# Mutating a nanobody against a HicB family antitoxin

A leucine on one of the target's helices lay at the heart of the binding site, with acidic side chains nearby and a short strand alongside. The target was a HicB family antitoxin from a type II toxin-antitoxin system of Bacteroidota, possibly a single domain of it, and the binder was a nanobody. Nothing was measured in a laboratory: all structures and effects on binding were computed.

Target sequence: MEHTLQVIIEHDKEGYYAFVPELPGCHTQGDSLDEVMKNIKEAVDLYMGTLRPAELKRLSKKRVYTTSMPVSLG

Starting nanobody: EVQLVESGGGLVQTGDSLRLSCAASGSNVNNHTMAWFRQAPGKQRELVARVFSGGNTYYADFAKVRFTISRDTAKQTVYLQMSSLRPEDTAVYYCAVAIGGKVYWGQGTQVTVSS

Modelled complex:
């Protein structure tokens, strides 16, 4: 059974940063989008090996939604 | 097909330092994320540290100050330098690499820290 995890990628002048909100501590950096996507996938694969069956069950039942909101920056 | 062999474990005393090594063979691991995990008797395996192909590192909270992960690409070897060892660091330490959606594990090396 496959489950989808959310990956958040930030890009600024210092490079790319990726993390997985559903997996605390699962993050990486890189100099390109391709690099961070590869790195975060590997980090997730390694992270999943540490989860107990109960933690996997809780993760599989969680639903995460994302949205956008306009704000004023002044 | 990739094989990982950990070494450097042993019996040490509280306060000692120890360096673990994980030698890879069978495939080139330099472009892949490698990690150290540990498992104490009766406990769940837990992450100690990761090193990514670009050199970035991540440490579990208990390891941030006392442990250092590093990689020697010429030797296809990853190290875990452990300092200020405590009895609660007693565990089997495992090396792992993530390649192509799979995780490959070594057989582990025992670290025992006496009080």

Numbering runs sequentially along each chain and follows no antibody scheme. In the starting model, target Leu46 was surrounded by nanobody Thr33, Ala35, Phe37, Arg50, Ala98 and Val103. Of the nanobody's three binding loops, CDR1 hydrogen-bonded to target Lys38 and Glu42, CDR2 reached the strand from His27 to Gln29, and CDR3 lay against the helix. Each mutant was made from the best design so far, called the working design, and compared with it.

## 1. Ala96→Ile

Engineered into the starting nanobody, Ala96→Ile loosened predicted binding. Ala96, at the base of CDR3, had only grazed target Leu46, and the mutant could not be placed reliably on the target. A light contact need not mean spare room, and the branched isoleucine may have been too bulky. Alanine stayed.

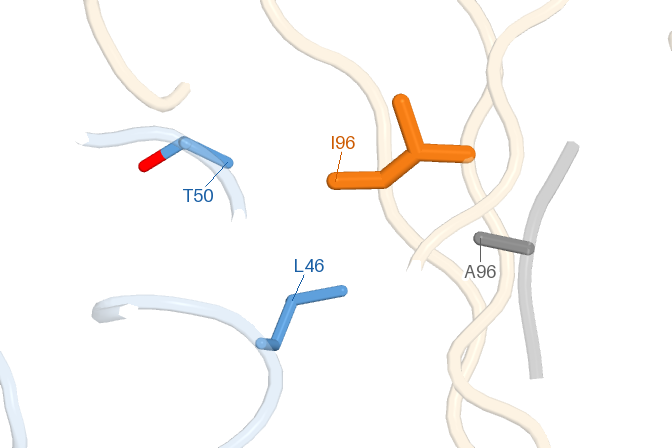
Ala96→Ile near target Leu46 and Thr50, with the old side chain gray, the new one orange and target residues blue. The close-ups each come from a single predicted structure, whose polar contacts are dashed; a bond that most other predictions lack is treated as absent in the text.

## 2. Gly101→Arg

The complex bearing Gly101→Arg was predicted to be tighter. Gly101 in CDR3 had made only glancing contact with target Lys41 and Asp45. Arginine lay against Asp45 and formed a salt bridge with it, so pairing opposite charges probably supplied the gain. This mutant became the working design.

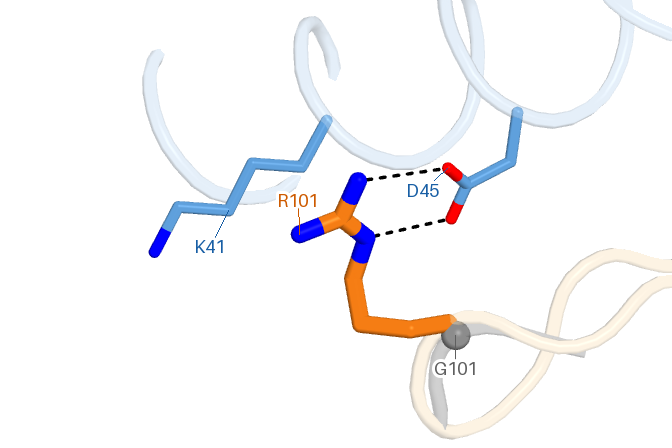
Gly101→Arg beside target Lys41 and Asp45.

## 3. Arg50→Ile

Carrying Arg50→Ile, the nanobody was expected to bind less readily. Arg50 in CDR2 had hydrogen-bonded to the backbone of target Gly25 and His27 and rested against Ala43. Isoleucine, whose side chain cannot form hydrogen bonds, found no lasting contact. Nanobody Ser53 and Asn56 gained bonds to target Asn39 and Thr28, respectively, but framework Gln44 lost its bonds to target Thr50 and Glu55. Arginine was retained.

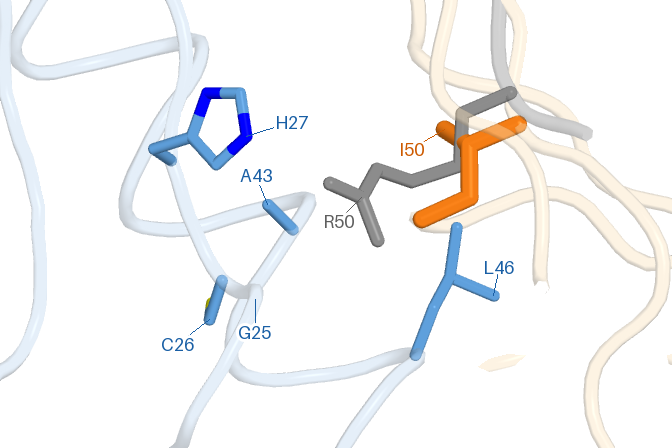
Arg50→Ile with target Gly25, His27, Ala43 and Leu46.

## 4. Gly54→Ala/Tyr58→Val

The prediction for Gly54→Ala/Tyr58→Val was much weaker binding. In CDR2, Gly54 had brushed target Glu35, while Tyr58 had leaned on target Gly25 and His27. No dependable structure of the mutant complex emerged. Losing either the aromatic ring or glycine's backbone freedom could have been responsible, and the pair was dropped.

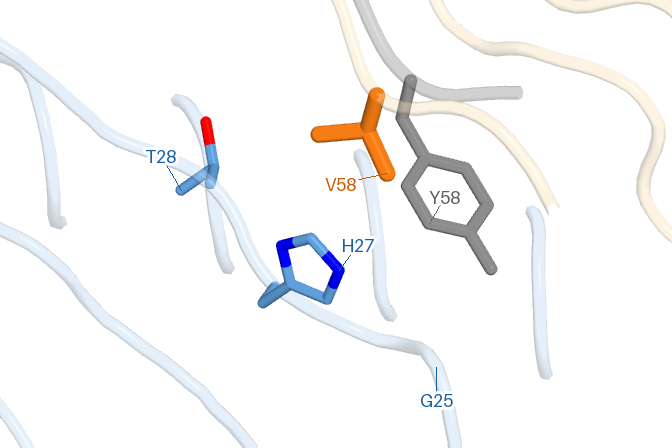
Tyr58→Val with target Gly25, His27 and Thr28.

## 5. Asn31→Gln/Asn56→Ser

Modelled engagement of the target by the Asn31→Gln/Asn56→Ser mutant waned sharply. The backbone of Asn31 in CDR1 had hydrogen-bonded to target Lys38, and Asn56 in CDR2 had touched target Gln29 and bonded to its backbone. Serine may have been too short to do likewise, but the mutant's placement was uncertain and neither mutation was tried alone. Both asparagines stayed.

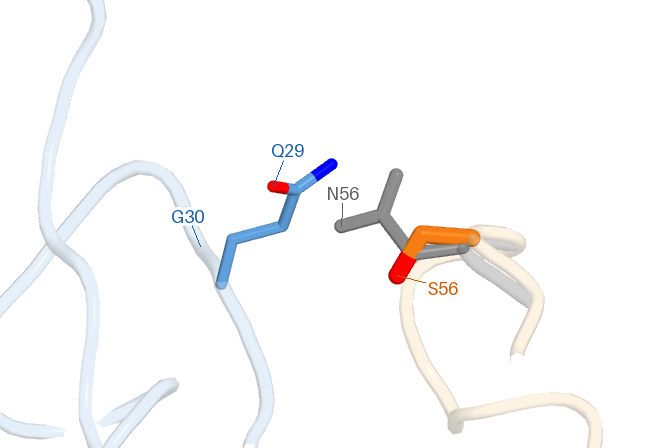
Asn56→Ser near target Gln29 and Gly30, with the mutant overlaid on the earlier design's pose.

## 6. Ser53→Lys/Arg101→Thr

Relative to the working design, Ser53→Lys/Arg101→Thr was computed to strongly disfavor complex formation, leaving no trustworthy bound arrangement. Threonine could not reproduce the salt bridge from Arg101 to target Asp45. Ser53 in CDR2 had skimmed target Lys38 and Asn39, so lysine there may also have met a like charge. Either change could have hurt, and neither was kept.

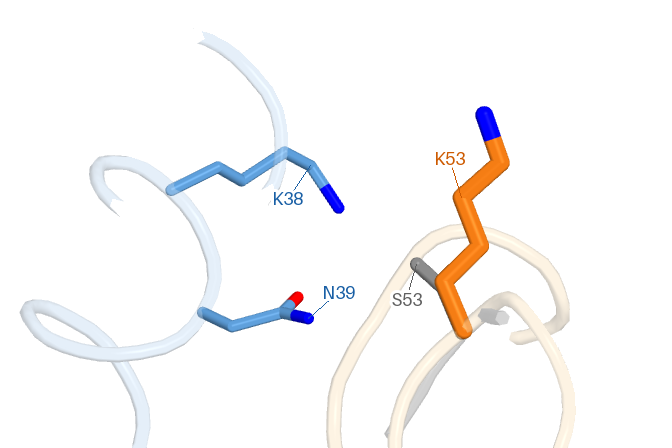
Ser53→Lys near target Lys38 and Asn39, with the mutant superimposed on the earlier design's pose.

## 7. His32→Thr

Introduced into the working design, His32→Thr greatly loosened predicted binding. His32 in CDR1 had hydrogen-bonded to target Glu42, whereas the mutant's contacts could not be assigned with confidence. The short, branched threonine perhaps failed to fill the space occupied by the ring. Histidine remained.

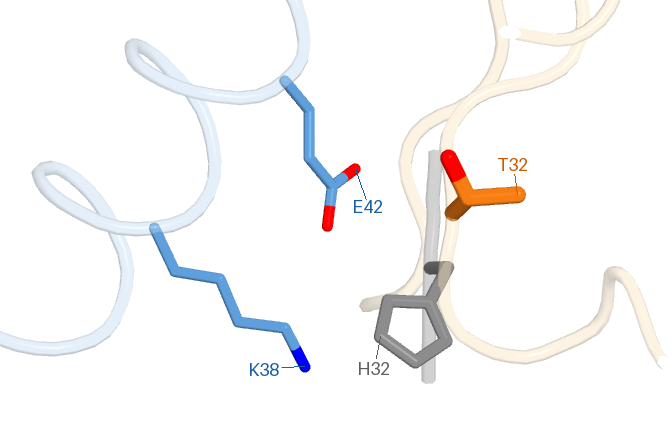
His32→Thr beside target Lys38 and Glu42.

## 8. Phe52→Ser

With Phe52→Ser, the modelled complex was tighter. Phe52 in CDR2 had packed against target Thr28, Asn39 and Ala43, yet serine scarcely reached Asn39, so the contacts did not explain the gain. One possibility was that a large hydrophobic ring suited this partly polar patch poorly. Ser52 joined Arg101 in the working design.

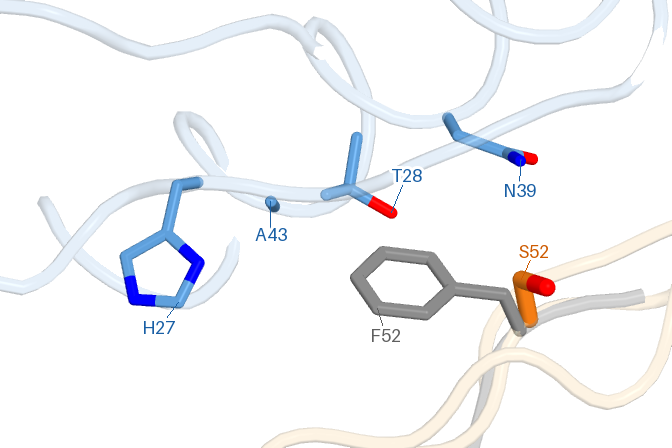
Phe52→Ser with target His27, Thr28, Asn39 and Ala43.

## 9. Arg50→Lys

Given Arg50→Lys, the nanobody was predicted to bind far less readily, with no clear position on the target. Arg50 had bonded to the backbone of target His27 and lain against Ala43. Because lysine preserved the charge, arginine's reach and its flat, hydrogen-bonding guanidinium group probably mattered. The mutation was discarded.

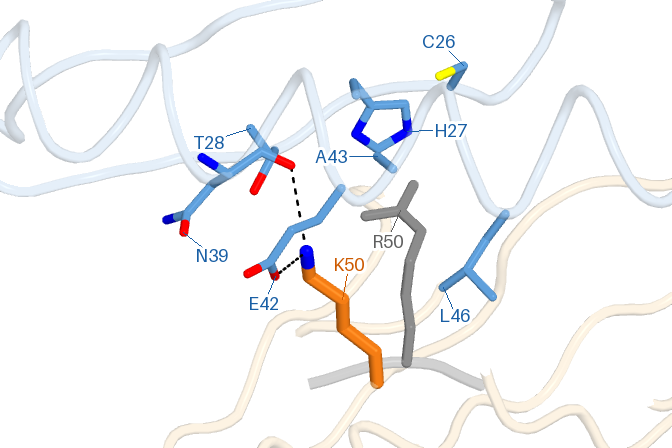
Arg50→Lys amid target residues including His27, Glu42, Ala43 and Leu46.

## 10. Tyr58→Phe

The computed verdict on Tyr58→Phe was that binding stayed about the same. Phenylalanine rested on target Gly25 and His27 just as tyrosine had, suggesting that the ring did the work and the hydroxyl added little in this setting. The working design kept tyrosine.

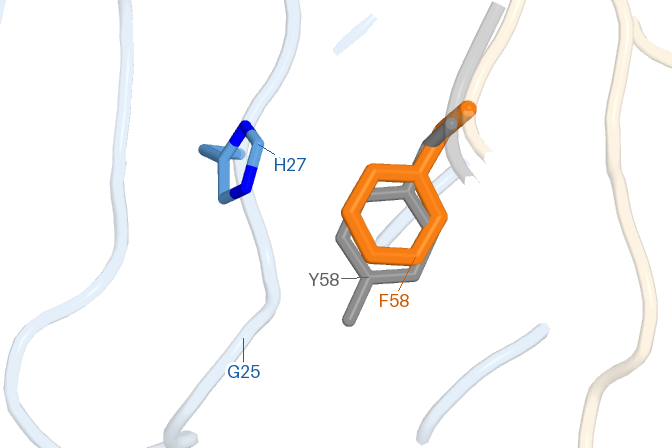
Tyr58→Phe beside target Gly25 and His27.

## 11. Tyr58→Ile/Ala98→Asp

Predicted engagement by the Tyr58→Ile/Ala98→Asp mutant fell steeply, and its binding geometry was unresolved. Isoleucine removed the ring that had met target Gly25 and His27. Ala98 in CDR3 had nestled against target Glu42 and Leu46, where aspartate would face a like charge and a hydrophobic side chain. Both were plausible liabilities, and the pair was set aside.

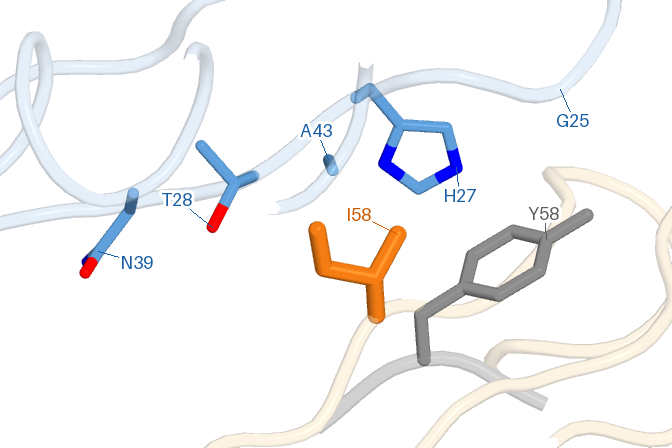
Tyr58→Ile with target residues including Gly25, His27 and Thr28.

## 12. Ala35→Pro/Tyr58→Phe

Compared with the working design, Ala35→Pro/Tyr58→Phe seemed to disfavor the modelled complex. Pro35 in CDR1 kept alanine's contact with target Leu46, while Phe58 held target His27 but not Gly25. Nanobody Ser53 gained a hydrogen bond to target Lys38 and Trp105 met target Thr50, but Ala98 lost contact with target Glu42. Since Tyr58→Phe alone had been neutral, proline was the likelier cause, perhaps through backbone strain. Neither mutation was adopted.

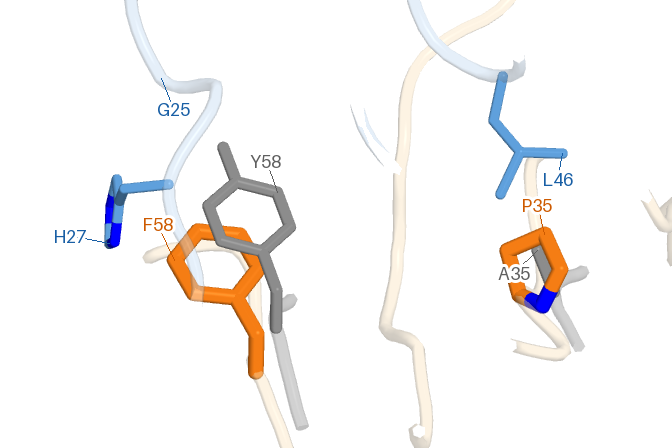
Ala35→Pro/Tyr58→Phe with target Gly25, His27 and Leu46.

## 13. Tyr58→Asn

Built into the working design, Tyr58→Asn loosened computed binding considerably. Asparagine traded the ring's packing against target Gly25 and His27 for hydrogen bonds to His27. Nanobody Arg50 gained contact with target Leu46, and Ser53 bonded to target Glu42. However, CDR1 lost the links from Asn31, His32 and Thr33 to target Lys38, Glu42 and Leu46, respectively. The new bonds apparently could not offset these losses, and tyrosine stayed.

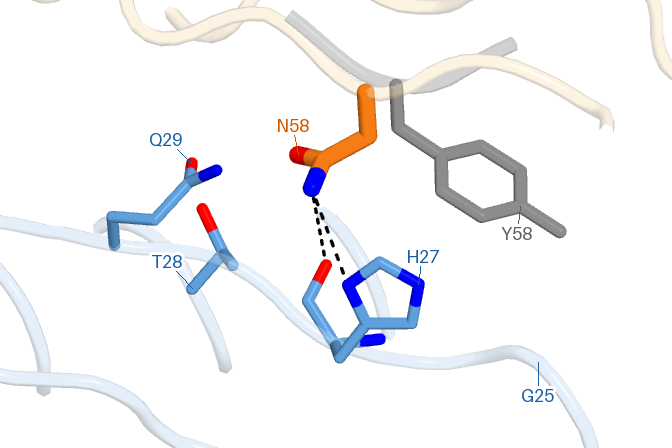
Tyr58→Asn with target Gly25, His27, Thr28 and Gln29.

## 14. Ala98→Ile/Val103→Trp

The complex bearing Ala98→Ile/Val103→Trp was expected to be far looser and could not be modelled convincingly. Both CDR3 residues had pressed against target Leu46, with Ala98 also meeting target Glu42 and Val103 target Asp45. Enlarging them together probably crowded the helix, although their separate effects were unknown. The smaller residues were retained.

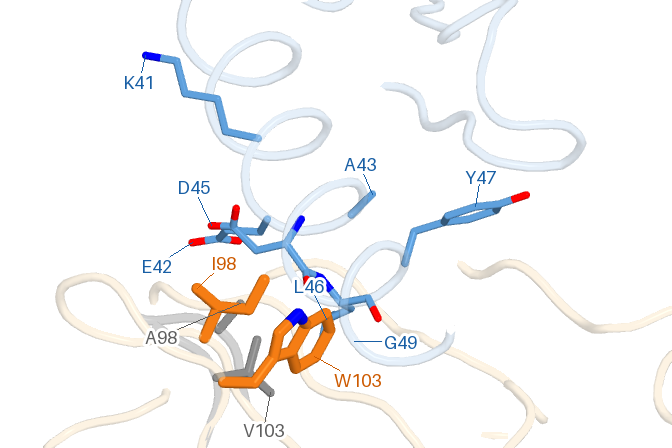
Ala98→Ile/Val103→Trp near target Glu42, Asp45 and Leu46, with the mutant overlaid on the earlier design's pose.

## 15. Ser52→Glu/Ser53→Gly

Carrying Ser52→Glu/Ser53→Gly, the nanobody was predicted to bind more readily. Both serines had made only faint contact with the target. Glu52 now hydrogen-bonded to target Thr28 and Asn39 and packed against Asn39, while Gly53 had no consistent partner.

Nanobody Tyr58 exchanged its contact with target Gly25 for packing against Thr28 and hydrogen bonds to Thr28 and the Gln29 backbone. Nanobody Arg50 and Asn56 lost their packing against target Ala43 and Gln29, respectively. The new polar network plausibly drove the gain, but glycine's flexibility may have contributed too. Both mutations entered the working design.

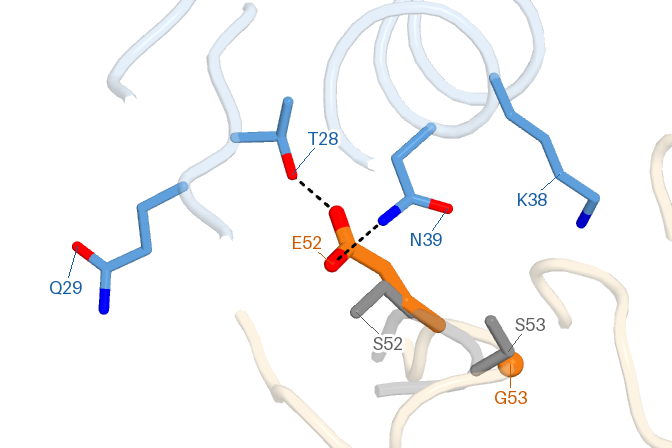
Ser52→Glu/Ser53→Gly with target Thr28, Gln29, Lys38 and Asn39.

## 16. Tyr58→Met

The prediction for Tyr58→Met was weaker binding. Methionine still touched target His27 but lacked tyrosine's packing against Thr28 and its hydrogen bonds to Thr28 and Gln29. A flexible hydrophobic chain seemed a poor substitute for a ring carrying a hydroxyl, and the working design was unchanged.

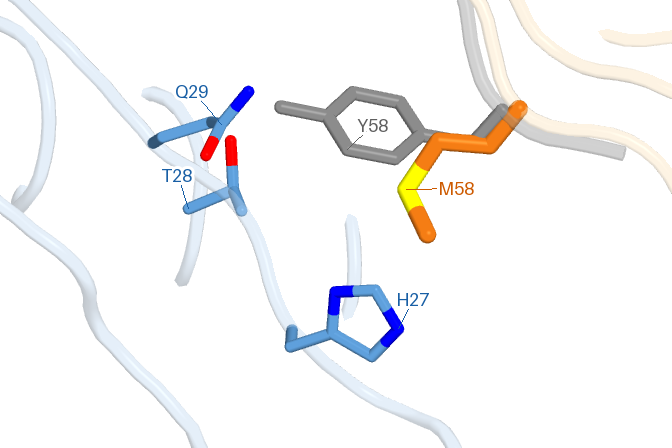
Tyr58→Met beside target His27, Thr28 and Gln29.

## 17. His32→Tyr

Modelled engagement by the His32→Tyr mutant persisted essentially unchanged. Tyrosine gave up the hydrogen bond to target Glu42 and only brushed it and Lys38, while nanobody Arg101 gained contact with target Lys41. Set beside the earlier threonine result, this suggested that a ring at position 32 mattered more than that particular bond. Histidine was kept.

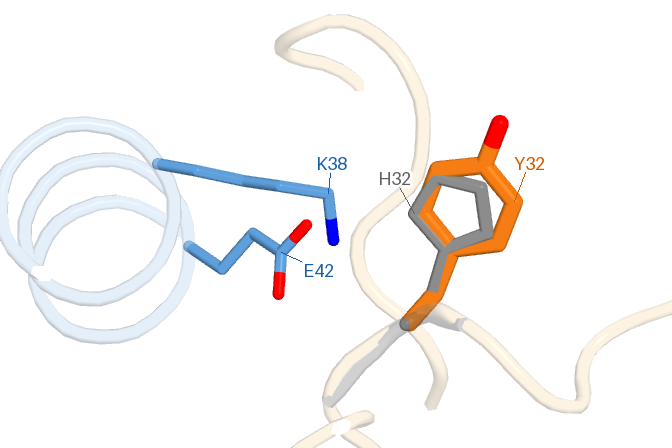
His32→Tyr beside target Lys38 and Glu42.

## 18. Ala98→Leu

Relative to the working design, Ala98→Leu was predicted to heavily disfavor complex formation. Alanine had fitted against target Glu42 and Leu46, but no credible arrangement was found with leucine. This mutant isolated position 98 and suggested that there was little room for more than a methyl group, even a hydrophobic extension. Alanine stayed.

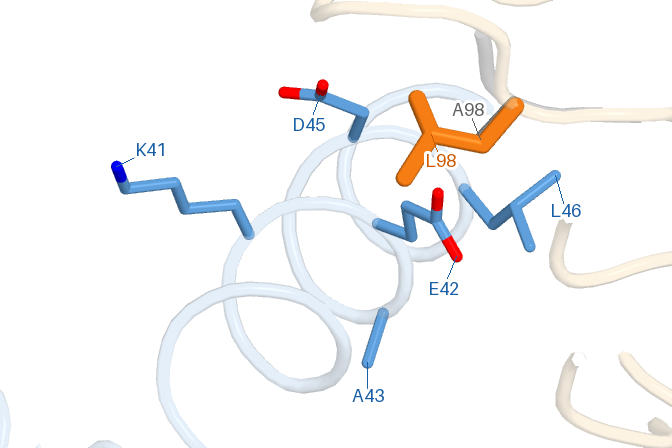
Ala98→Leu near target Glu42, Asp45 and Leu46, with the mutant superimposed on the earlier design's pose.

## 19. Ala98→Lys/Val103→Leu

Engineered into the working design, Ala98→Lys/Val103→Leu greatly loosened predicted binding. The original pair had covered target Glu42, Asp45 and Leu46, whereas the mutant's contacts remained uncertain. Lysine's charge might have suited the acidic neighbors, but crowding at position 98 was again plausible. A contribution from Leu103 could not be excluded, and neither mutation was carried forward.

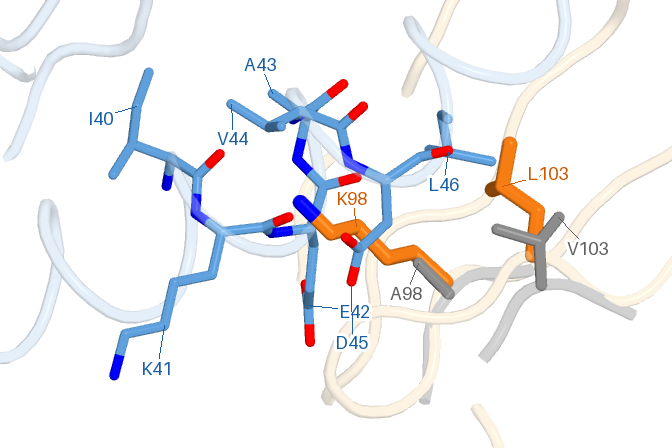
Ala98→Lys/Val103→Leu near target Glu42, Asp45 and Leu46, with the mutant laid over the earlier design's pose.

## The resulting design

The best design overall was mutant 15, which differed from the starting nanobody by Phe52→Glu/Ser53→Gly/Gly101→Arg. It was predicted to bind far better than the start, and its interface was modelled with confidence.

Final nanobody: EVQLVESGGGLVQTGDSLRLSCAASGSNVNNHTMAWFRQAPGKQRELVARVEGGGNTYYADFAKVRFTISRDTAKQTVYLQMSSLRPEDTAVYYCAVAIGRKVYWGQGTQVTVSS

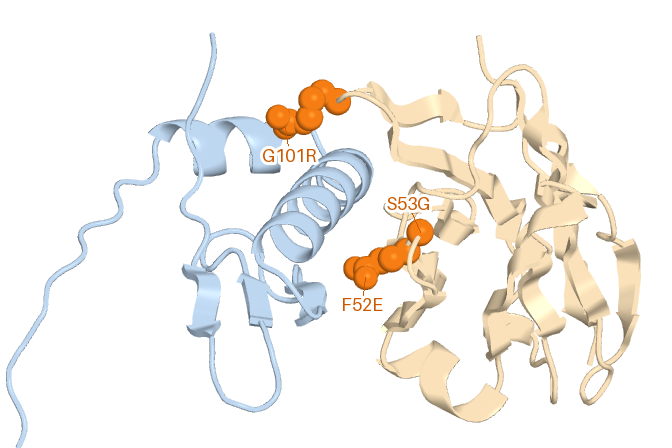
The whole final complex, with the target pale blue, the nanobody pale orange and the side chains that differ from the start as orange spheres.

## What this target wanted from a binder

Along the helix, the predictions favored a close fit around target Leu46, supplied by nanobody Thr33, Ala35, Phe37, Ala98 and Val103, with position 98 kept small. Polar contacts bordered this patch. Nanobody Arg101 paired with target Asp45, CDR1 hydrogen-bonded to target Lys38 and Glu42, and framework Gln44 reached target Thr50, Arg52 and Glu55. Nanobody position 32 accepted either a histidine or a tyrosine ring. Thr33, Phe37 and Gln44 were never mutated, so the case for them rested on contacts alone.

Along the target's strand, the predictions favored nanobody Arg50 bonding to the His27 backbone and an aromatic ring at position 58, with Asn56 bonding to the backbone of target Gln29. Near target Thr28 and Asn39, they preferred a polar residue to phenylalanine at nanobody position 52, and the best combination tried was Glu52 with Gly53.

The predictions argued against enlarging nanobody Ala96 or Ala98, replacing Arg50 even with lysine, removing the rings at positions 32 and 58, and probably placing proline at position 35.